The target was a carboxypeptidase regulatory-like domain-containing protein from Pirellulales.

Target sequence: MNLECCKTRSVSGPIRRHGVGLLGTALLSVSLVGCAEAKPERTPVFPAKGIITFKGEPISGALVALHPKAPIAGTPNPRANVEKDGAFKVSTYVTADGAPEGDYTVTVLWYKPIKNGPDIVSGPNVIPAKYANPNTSDLVVSIKPGENDLPAIAL

Starting antibody Fv, numbered sequentially along each chain: VH: QVQLRESGPGLVKPSQTLSLTCTVSGDFSITSSHYWNWIRQRPGRGLEWIGYIHSSGSTNYNPSLRSRIAISLETAKNQLSLRLSSVSAADTAIYYCARPFGYGGDDPLLRSFDFWGQGTLVTVSS VL: DIQMTQSPSSLSASVGDRVTITCRASHNIGDNLNWYQQKPGKAPKLLIYATLMLHSGVPSRFSGSGSRTDFTLTISSLQPEDFAAYYCQQSRSYPLTFGQGTRLEIK

Predicted complex (target, then binder):
Amino acid sequence: MNLECCKTRSVSGPIRRHGVGLLGTALLSVSLVGCAEAKPERTPVFPAKGIITFKGEPISGALVALHPKAPIAGTPNPRANVEKDGAFKVSTYVTADGAPEGDYTVTVLWYKPIKNGPDIVSGPNVIPAKYANPNTSDLVVSIKPGENDLPAIAL
Amino acid sequence: QVQLRESGPGLVKPSQTLSLTCTVSGDFSITSSHYWNWIRQRPGRGLEWIGYIHSSGSTNYNPSLRSRIAISLETAKNQLSLRLSSVSAADTAIYYCARPFGYGGDDPLLRSFDFWGQGTLVTVSS
Amino acid sequence: DIQMTQSPSSLSASVGDRVTITCRASHNIGDNLNWYQQKPGKAPKLLIYATLMLHSGVPSRFSGSGSRTDFTLTISSLQPEDFAAYYCQQSRSYPLTFGQGTRLEIK
């Protein structure tokens, strides 16, 4: 992917609200941004959620990352924080938007939170190292159009 | 619990060497596998990463300061130190020691800072 | 070096408002973008890492989004304790660099 430049449209509308948001006005704004633009379109994403445990326990605060087997240039890798009950919702561009269709190798990292006086700080990763590297992890998931309730991951 | 506490002379004259220490207290040794960082905050200029030392002794310095910095470990005192030579008024700042998320590493994920000392103000003035 | 530019440099808002702060990188940093909160007289506190991942203990009213060069921090319903300075920081390459900060003040 060579670069970024951008353009929108001048967009038409009855007032598109995108960028300008509900508050913005303006359009005025950037109509034309100047640029010569590559305009990378977002890859469509589909909701995805799952549950993960380690030695039978929920791993609150762990990082789950999805590494596509067929990468799409310019698309961030889908990822999630694990919630206190072990659940996670996958995010690619914004929280909980899901992941593109495709097959993924999954990595799991857990820099276990440690209470340190009034603060919470991270400890070292406590998940076996093979799950931290997409070249050694044997965890896999597939995302399809529609809602994706992923198989439970028990490490 | 682990605490980070910076200490040093608060006032340093131009052209001298600024020397700071960061004491790691608690049941924790600085020789554990960690990346210990110095970060400063200059008035009106925000935060600037100075550099790190790994517990093995390996260092990495901000190129803008590299010729004037030395970061070292004082393992017998459970301390790390920062020396910054040839100071000027531009080096007036609050200096922090910090430990990165996950104790640090090569992965960009491990280059955020979740554990900071209180900071110590150093003023460089005639 | 990768320059990080925040906007606005300051803003005033009321409790309950939705607030958005932006950060732009001079180079593509992927999702290697962190956000910190700093109150007067205190060290910065990590809020968000990897663009959108909440650090432990951070309230869910904080969220992040973006990729490549353009990133946002959003506070969905401002609370009294959220009036502070906010900094973005890229973690893609050394030297690590921070934005100049955004001061969020009570209206």
């Amino acid at each position: 992917m060579n670069l970024e430049c951008c353009k929108t449209r001048s967009v038409s509308g009855p007032i598109r609200r995108h960028g300008v948001g509900l508050l913005g006005t303006a359009l005025l704004s950037v109509s034309l941004v100047g640029c010569a633009e590559a305009k990378p379109e977002r890859t469509p994403v589909f909701p995805a959620k799952g549950i993960i445990t380690f030695k039978g326990e929920p791993i609150s605060g762990a990082l789950v990352a999805l590494h596509p087997k067929a990468p799409i240039a310019g698309t961030p890798n889908p990822r999630a924080n694990v919630e206190k009950d072990g659940a996670f919702k996958v995010s690619t561009y914004v929280t909980a938007d899901g992941a593109p269709e495709g097959d993924y190798t999954v990595t799991v990292l857990w820099y276990k939170p440690i209470k340190n006086g009034p603060d919470i700080v991270s400890g070292p990763n406590v998940i076996p190292a093979k799950y931290a590297n997409p070249n050694t992890s044997d965890l896999v998931v597939s995302i399809k159009p529609g809602e994706n309730d992923l198989p439970a991951i028990a490490l | 619990q682990v605490q980070l506490r910076e200490s040093g002379p608060g006032l340093v004259k131009p052209s001298q060497t600024l020397s700071l220490t960061c004491t790691v207290s608690g049941d924790f040794s600085i020789t554990s596998s960690h990346y210990w960082n110095w970060i400063r905050q200059r008035p009106g200029r925000g935060l600037e990463w100075i550099g790190y030392i790994h517990s093995s002794g390996s260092t990495n310095y901000n190129p803008s300061l590299r010729s004037r910095i030395a970061i070292s470990l004082e393992t017998a005192k459970n301390q790390l130190s920062l020396r910054l030579s040839s100071v000027s008024a531009a080096d007036t700042a609050i200096y922090y020691c910090a430990r990165p998320f996950g104790y640090g590493g090569d992965d960009p994920l491990l280059r955020s800072f979740d554990f900071w000392g209180q900071g110590t103000l150093v003023t460089v003035s005639s | 070096d990768i320059q990080m530019t925040q906007s606005p440099s300051s803003l005033s808002a009321s409790v309950g408002d939705r607030v958005t702060i932006t950060c732009r990188a001079s180079h593509n940093i992927g999702d290697n973008l962190n956000w910190y909160q700093q109150k007067p007289g205190k060290a910065p506190k990590l809020l968000i890492y990897a663009t959108l991942m909440l650090h432990s203990g951070v309230p869910s009213r904080f969220s992040g989004s973006g990729s490549r060069t353009d990133f946002t921090l959003t506070i969905s319903s401002l609370q009294p304790e959220d009036f502070a300075a906010y900094y973005c920081q890229q973690s893609r390459s050394y030297p690590l660099t921070f934005g100049q900060g955004t001061r969020l003040e009570i209206k």

All structures and outcomes below were computed, and none has been confirmed by experiment.

## Step 1: light-chain 54

The first replacement was light-chain Leu54 to His, in CDR-L2, where the backbone hydrogen-bonded to target Asn81. It was computed to be favorable, and the variant became the current lead. His54 kept that bond, while light-chain Tyr49 lost its own to Asn81. These contacts did not explain the gain.

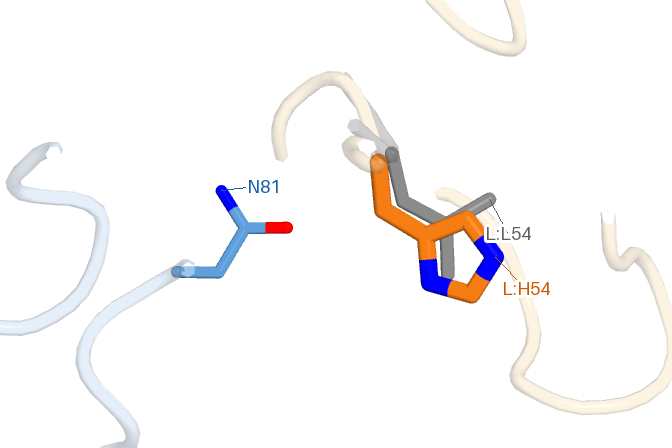
Light-chain Leu54 to His beside target Asn81, with the old side chain gray, the new one orange and target residues blue. Throughout, dashed lines are the polar contacts of just the one model drawn; the discussion ignores those that don't recur across predictions.

## Step 2: heavy-chain 102, light-chain 31

Heavy-chain Gly102 to Phe (CDR-H3) was paired with light-chain Asp31 to Ala (CDR-L1). The glycine backbone had hydrogen-bonded to target Ser122, while the aspartate lay against Pro76 and formed a salt bridge with Arg79. The calculation strongly disfavored the pair. Phe102 only grazed target Leu109 and Tyr111, and Ala31 retained just Pro76. Losing either polar interaction could have been costly.

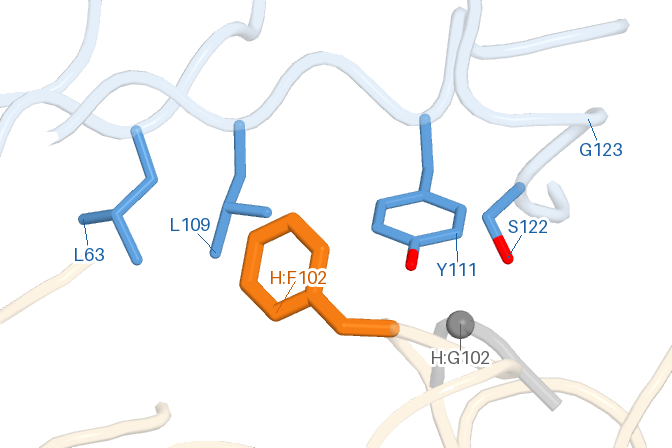
Heavy-chain Gly102 to Phe near target Leu109, Tyr111 and Ser122.

## Step 3: light-chain 49 and 53

This step combined light-chain Tyr49 to Val (framework) and Met53 to Lys (CDR-L2). Tyr49 had brushed target Leu63 and Asn81, and Met53 had rested on Leu63, Arg79, Ala80 and Asn81. The result was computed to be highly unfavorable, with no reliable placement of the antibody. Positive charge near Arg79 or lost aromatic bulk might have been responsible.

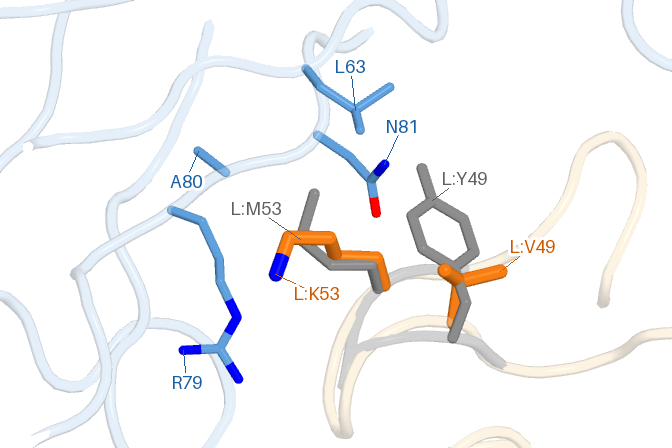
Light-chain Tyr49 to Val and Met53 to Lys, overlaid on the earlier pose, with target Leu63, Arg79, Ala80 and Asn81.

## Step 4: heavy-chain 102 and 110

Within CDR-H3, heavy-chain Gly102 to Pro accompanied Leu110 to Gln. Gly102 had made its backbone bond to target Ser122, and Leu110 had leaned on Tyr111. The calculation favored this pair, and both replacements entered the current lead. Pro102 nestled against target Tyr111, Ser122, Gly123 and Pro124, whereas Gln110 only skimmed Tyr111. Proline may have added packing and stiffened the loop, but neither replacement was tested alone.

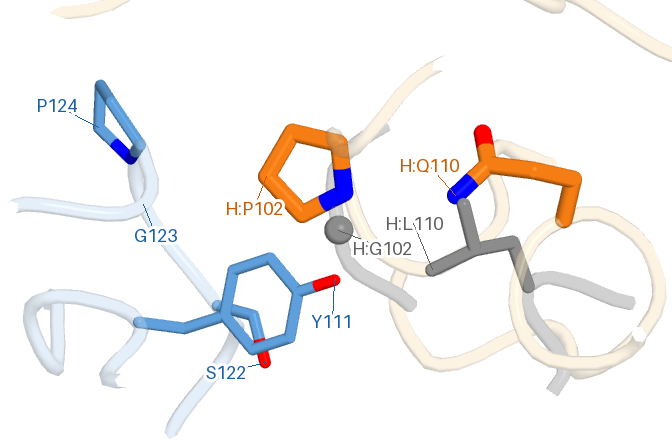
Heavy-chain Gly102 to Pro and Leu110 to Gln with target Tyr111, Ser122, Gly123 and Pro124.

## Step 5: light-chain 31

Light-chain Asp31 to Asn altered the residue that touched target Pro76 and paired with Arg79. This single replacement was strongly disfavored by the calculation. Asn31 still touched both residues, but the salt bridge vanished, the pose shifted and several contacts elsewhere were lost. Because the two side chains are similar in shape, the charge pair probably anchored the antibody.

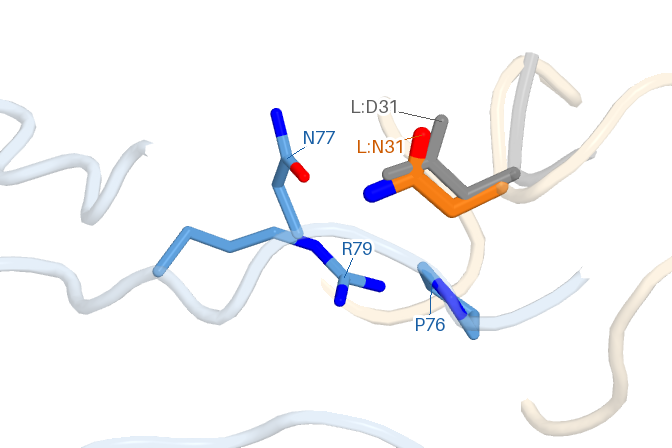
Light-chain Asp31 to Asn near target Pro76, Asn77 and Arg79.

## Step 6: heavy-chain 115, light-chain 54

Heavy-chain Phe115 to His (CDR-H3) was tested with light-chain His54 to Val. Phe115 had covered target Val121, and His54 had bonded through its backbone to Asn81. Together they were computed to be very unfavorable, and no dependable pose emerged. A polar ring may have suited Val121 poorly, or the branched valine may have strained CDR-L2.

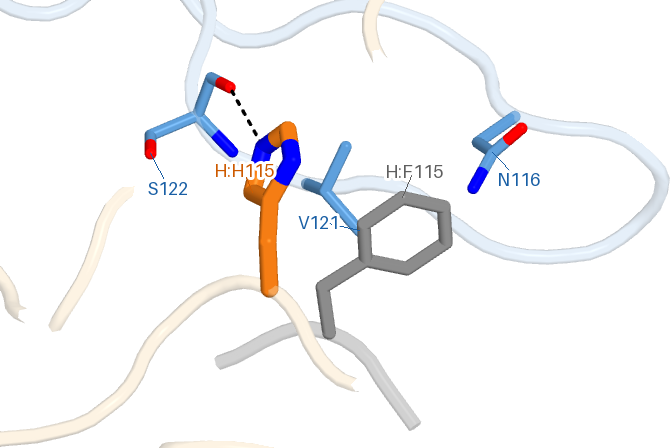
Heavy-chain Phe115 to His near target Asn116, Val121 and Ser122.

## Step 7: heavy-chain 99 and 110

The replacements were heavy-chain Arg99 to Tyr and Gln110 to Val, both in CDR-H3. Arg99 had hydrogen-bonded to the backbone of target Ser122, and Gln110 had lightly touched Tyr111. The calculation disfavored them by a wide margin. The antibody adopted a different pose, in which neither new residue held a stable contact. Losing the arginine's bond may have loosened the loop's register.

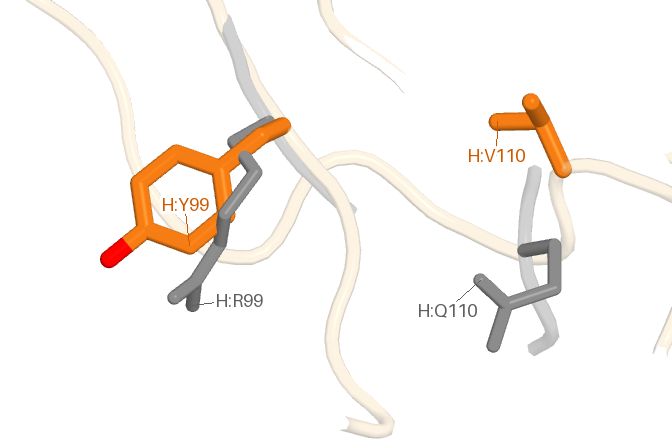
Heavy-chain Arg99 to Tyr and Gln110 to Val, with the old binder overlaid on the new pose and no target residue near enough to draw.

## Step 8: light-chain 31 and 52

Light-chain Asp31 to Asn was combined with Leu52 to Trp (CDR-L2). Asp31 had engaged target Pro76 and Arg79, and Leu52 had sat among Arg79, Ser91, Tyr93 and Val94. The combination was computed to be highly unfavorable and could not be placed with confidence. Tryptophan may have crowded the site, but Asn31 was already very costly alone.

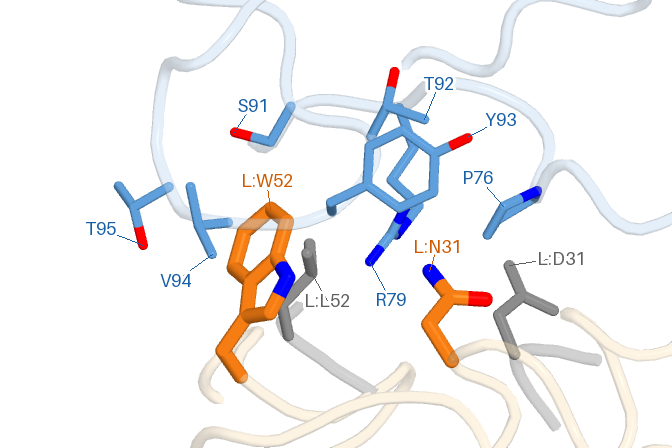
Light-chain Asp31 to Asn and Leu52 to Trp with target Pro76, Arg79, Ser91, Tyr93 and Val94.

## Step 9: heavy-chain 102, light-chain 31

Heavy-chain Pro102 to Arg came with light-chain Asp31 to His. The proline had contacted target Tyr111 and Ser122 through Pro124, and the aspartate Pro76 and Arg79. This variant was heavily disfavored by the calculation. Arg102 reached only Tyr111, and His31 kept its neighbors without a salt bridge. Both losses plausibly contributed, despite a new bond from light-chain His55 to the target Ile120 backbone.

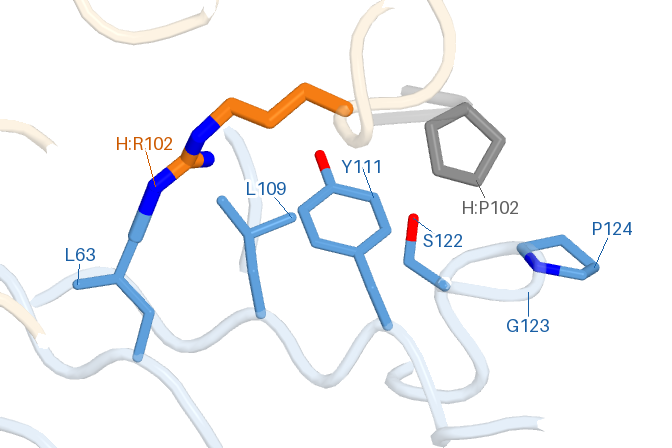
Heavy-chain Pro102 to Arg near target Tyr111, Ser122, Gly123 and Pro124.

## Step 10: heavy-chain 114, light-chain 50

This step joined heavy-chain Asp114 to Thr (CDR-H3) and light-chain Ala50 to Leu (CDR-L2). Asp114 had hydrogen-bonded to both backbone and side chain of target Ser122, and the Ala50 backbone to Arg79. The outcome was computed to be strongly unfavorable. Leu50 kept its bond and added packing against Arg79, but Thr114 scarcely reached Ser122. The lost bonds were a plausible cause, although crowding by leucine was not excluded.

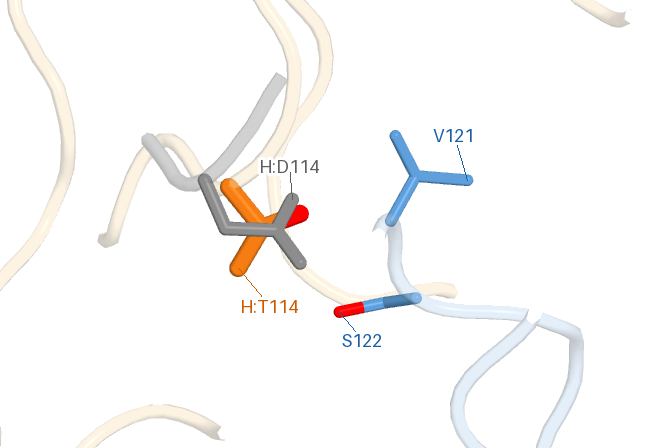
Heavy-chain Asp114 to Thr beside target Val121 and Ser122.

## Step 11: heavy-chain 99, light-chain 50

Heavy-chain Arg99 to Pro was made alongside light-chain Ala50 to Asp. The original residues had hydrogen-bonded to target Ser122 and Arg79, respectively. The calculation strongly disfavored the variant. Asp50 added a salt bridge to Arg79, but Pro99 had no lasting target contact, and heavy-chain Pro102 lost Ser122. A new charge pair apparently could not offset the disruption elsewhere.

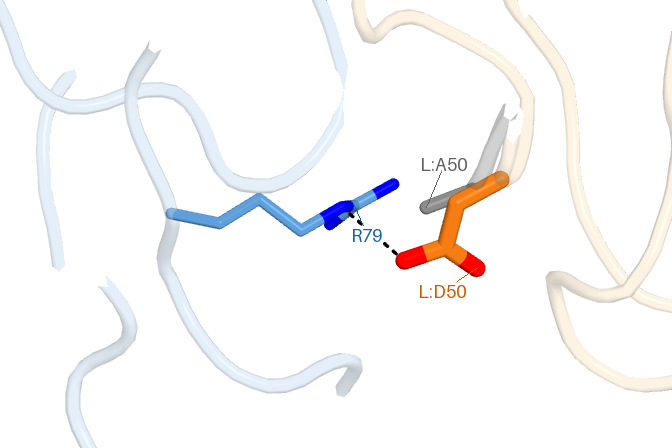
Light-chain Ala50 to Asp beside target Arg79.

## Step 12: heavy-chain 103

Heavy-chain Tyr103 to Phe removed the hydroxyl from a CDR-H3 residue in marginal contact with target Leu109, Tyr111 and Asn125. It was computed to be very unfavorable. Phe103 gained a backbone bond to Tyr111 and contact with Pro124, while heavy-chain Pro102 lost Gly123. The contacts did not account for so large a penalty.

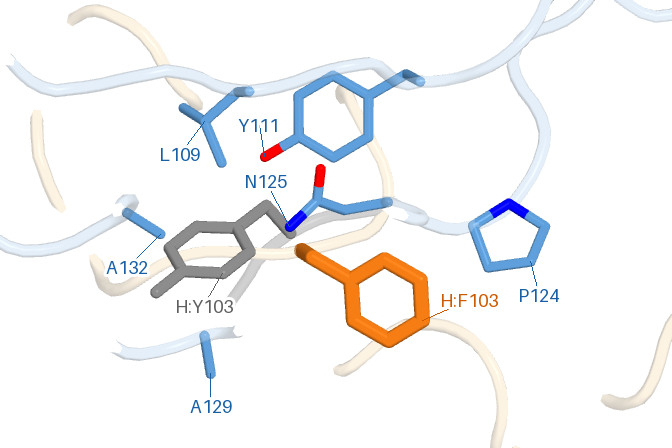
Heavy-chain Tyr103 to Phe near target Leu109, Tyr111, Pro124 and Asn125.

## Step 13: heavy-chain 102, light-chain 31

Heavy-chain Pro102 to Gly was coupled with light-chain Asp31 to Glu. Pro102 had lain against target Tyr111 and Ser122 through Pro124, and Asp31 against Pro76 and Arg79. The pair was disfavored by the calculation. Gly102 merely brushed Tyr111, and Glu31 touched Pro76 and Arg79 but formed no salt bridge. Side-chain length therefore seemed to matter alongside charge, although the proline's lost packing could also have contributed.

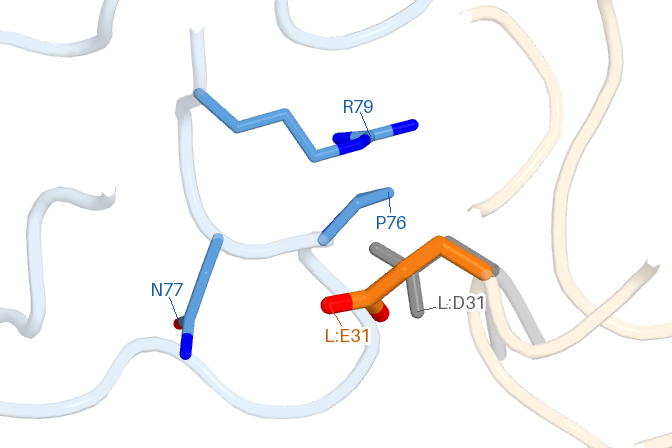
Light-chain Asp31 to Glu near target Pro76, Asn77 and Arg79.

## Step 14: heavy-chain 101

Heavy-chain Phe101 to Met changed a CDR-H3 residue resting on target Tyr111 and Ser122. The replacement was computed to be unfavorable. Met101 retained only Ser122, although other loop residues gained contacts. A flat aromatic ring probably complemented Tyr111 better than a flexible side chain.

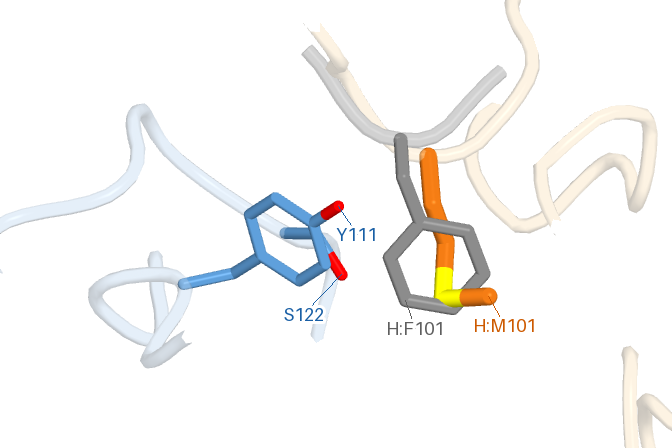
Heavy-chain Phe101 to Met beside target Tyr111 and Ser122.

## Step 15: heavy-chain 107, light-chain 56

Heavy-chain Asp107 to Gln (CDR-H3) was paired with light-chain Ser56 to Tyr (CDR-L2). Asp107 had no persistent target contact, and Ser56 had just reached target Ile120. The calculation favored the pair, which was carried forward. Gln107 also stayed clear of the target, while Tyr56 lay against Gly61, Pro113 and Ile120 and hydrogen-bonded to the Tyr111 backbone. Light-chain His55 gained a bond to the Ile120 backbone. The ring may have filled a largely nonpolar patch, but the two replacements were not separated.

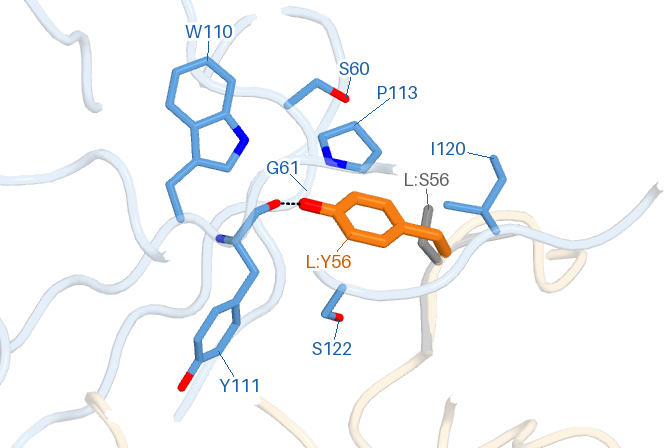
Light-chain Ser56 to Tyr among target Gly61, Tyr111, Pro113 and Ile120.

## Final design and target preferences

The best design carried heavy-chain Pro102, Gln107 and Gln110 with light-chain His54 and Tyr56. It was strongly favored over the start by the calculation, and its interface was predicted with confidence.

Final sequence: VH: QVQLRESGPGLVKPSQTLSLTCTVSGDFSITSSHYWNWIRQRPGRGLEWIGYIHSSGSTNYNPSLRSRIAISLETAKNQLSLRLSSVSAADTAIYYCARPFPYGGDQPLQRSFDFWGQGTLVTVSS VL: DIQMTQSPSSLSASVGDRVTITCRASHNIGDNLNWYQQKPGKAPKLLIYATLMHHYGVPSRFSGSGSRTDFTLTISSLQPEDFAAYYCQQSRSYPLTFGQGTRLEIK

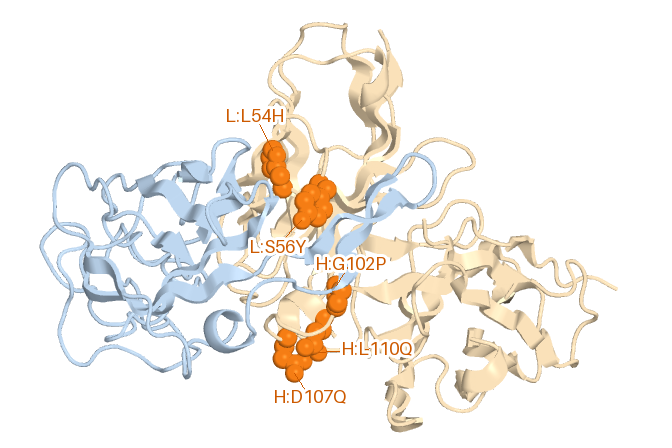
The final complex, with the target pale blue, the binder pale orange and side chains differing from the start as orange spheres.

Around target Arg79, the predictions favored a short acidic side chain at light-chain 31, since every substitute lost the salt bridge. The best design also kept nonpolar light-chain Leu52 and Met53 there, with backbone bonds from Ala50 to Arg79 and from His54 to Asn81.

Around target Tyr111 and Ser122, the predictions favored an aromatic ring at heavy-chain 101 and tyrosine at 103. Paired replacements further suggested keeping heavy-chain Arg99 and Asp114 as hydrogen-bond partners for Ser122, compact Pro102 against the adjoining strand, and Phe115 over Val121. The same kind of evidence supported tyrosine at light-chain 56, which offered a ring to target Pro113 and Ile120 and a hydroxyl to the Tyr111 backbone.

The predictions argued against neutralizing light-chain Asp31, stripping the hydroxyl from heavy-chain Tyr103, or giving up the Ser122 bonds in exchange for extra contacts elsewhere.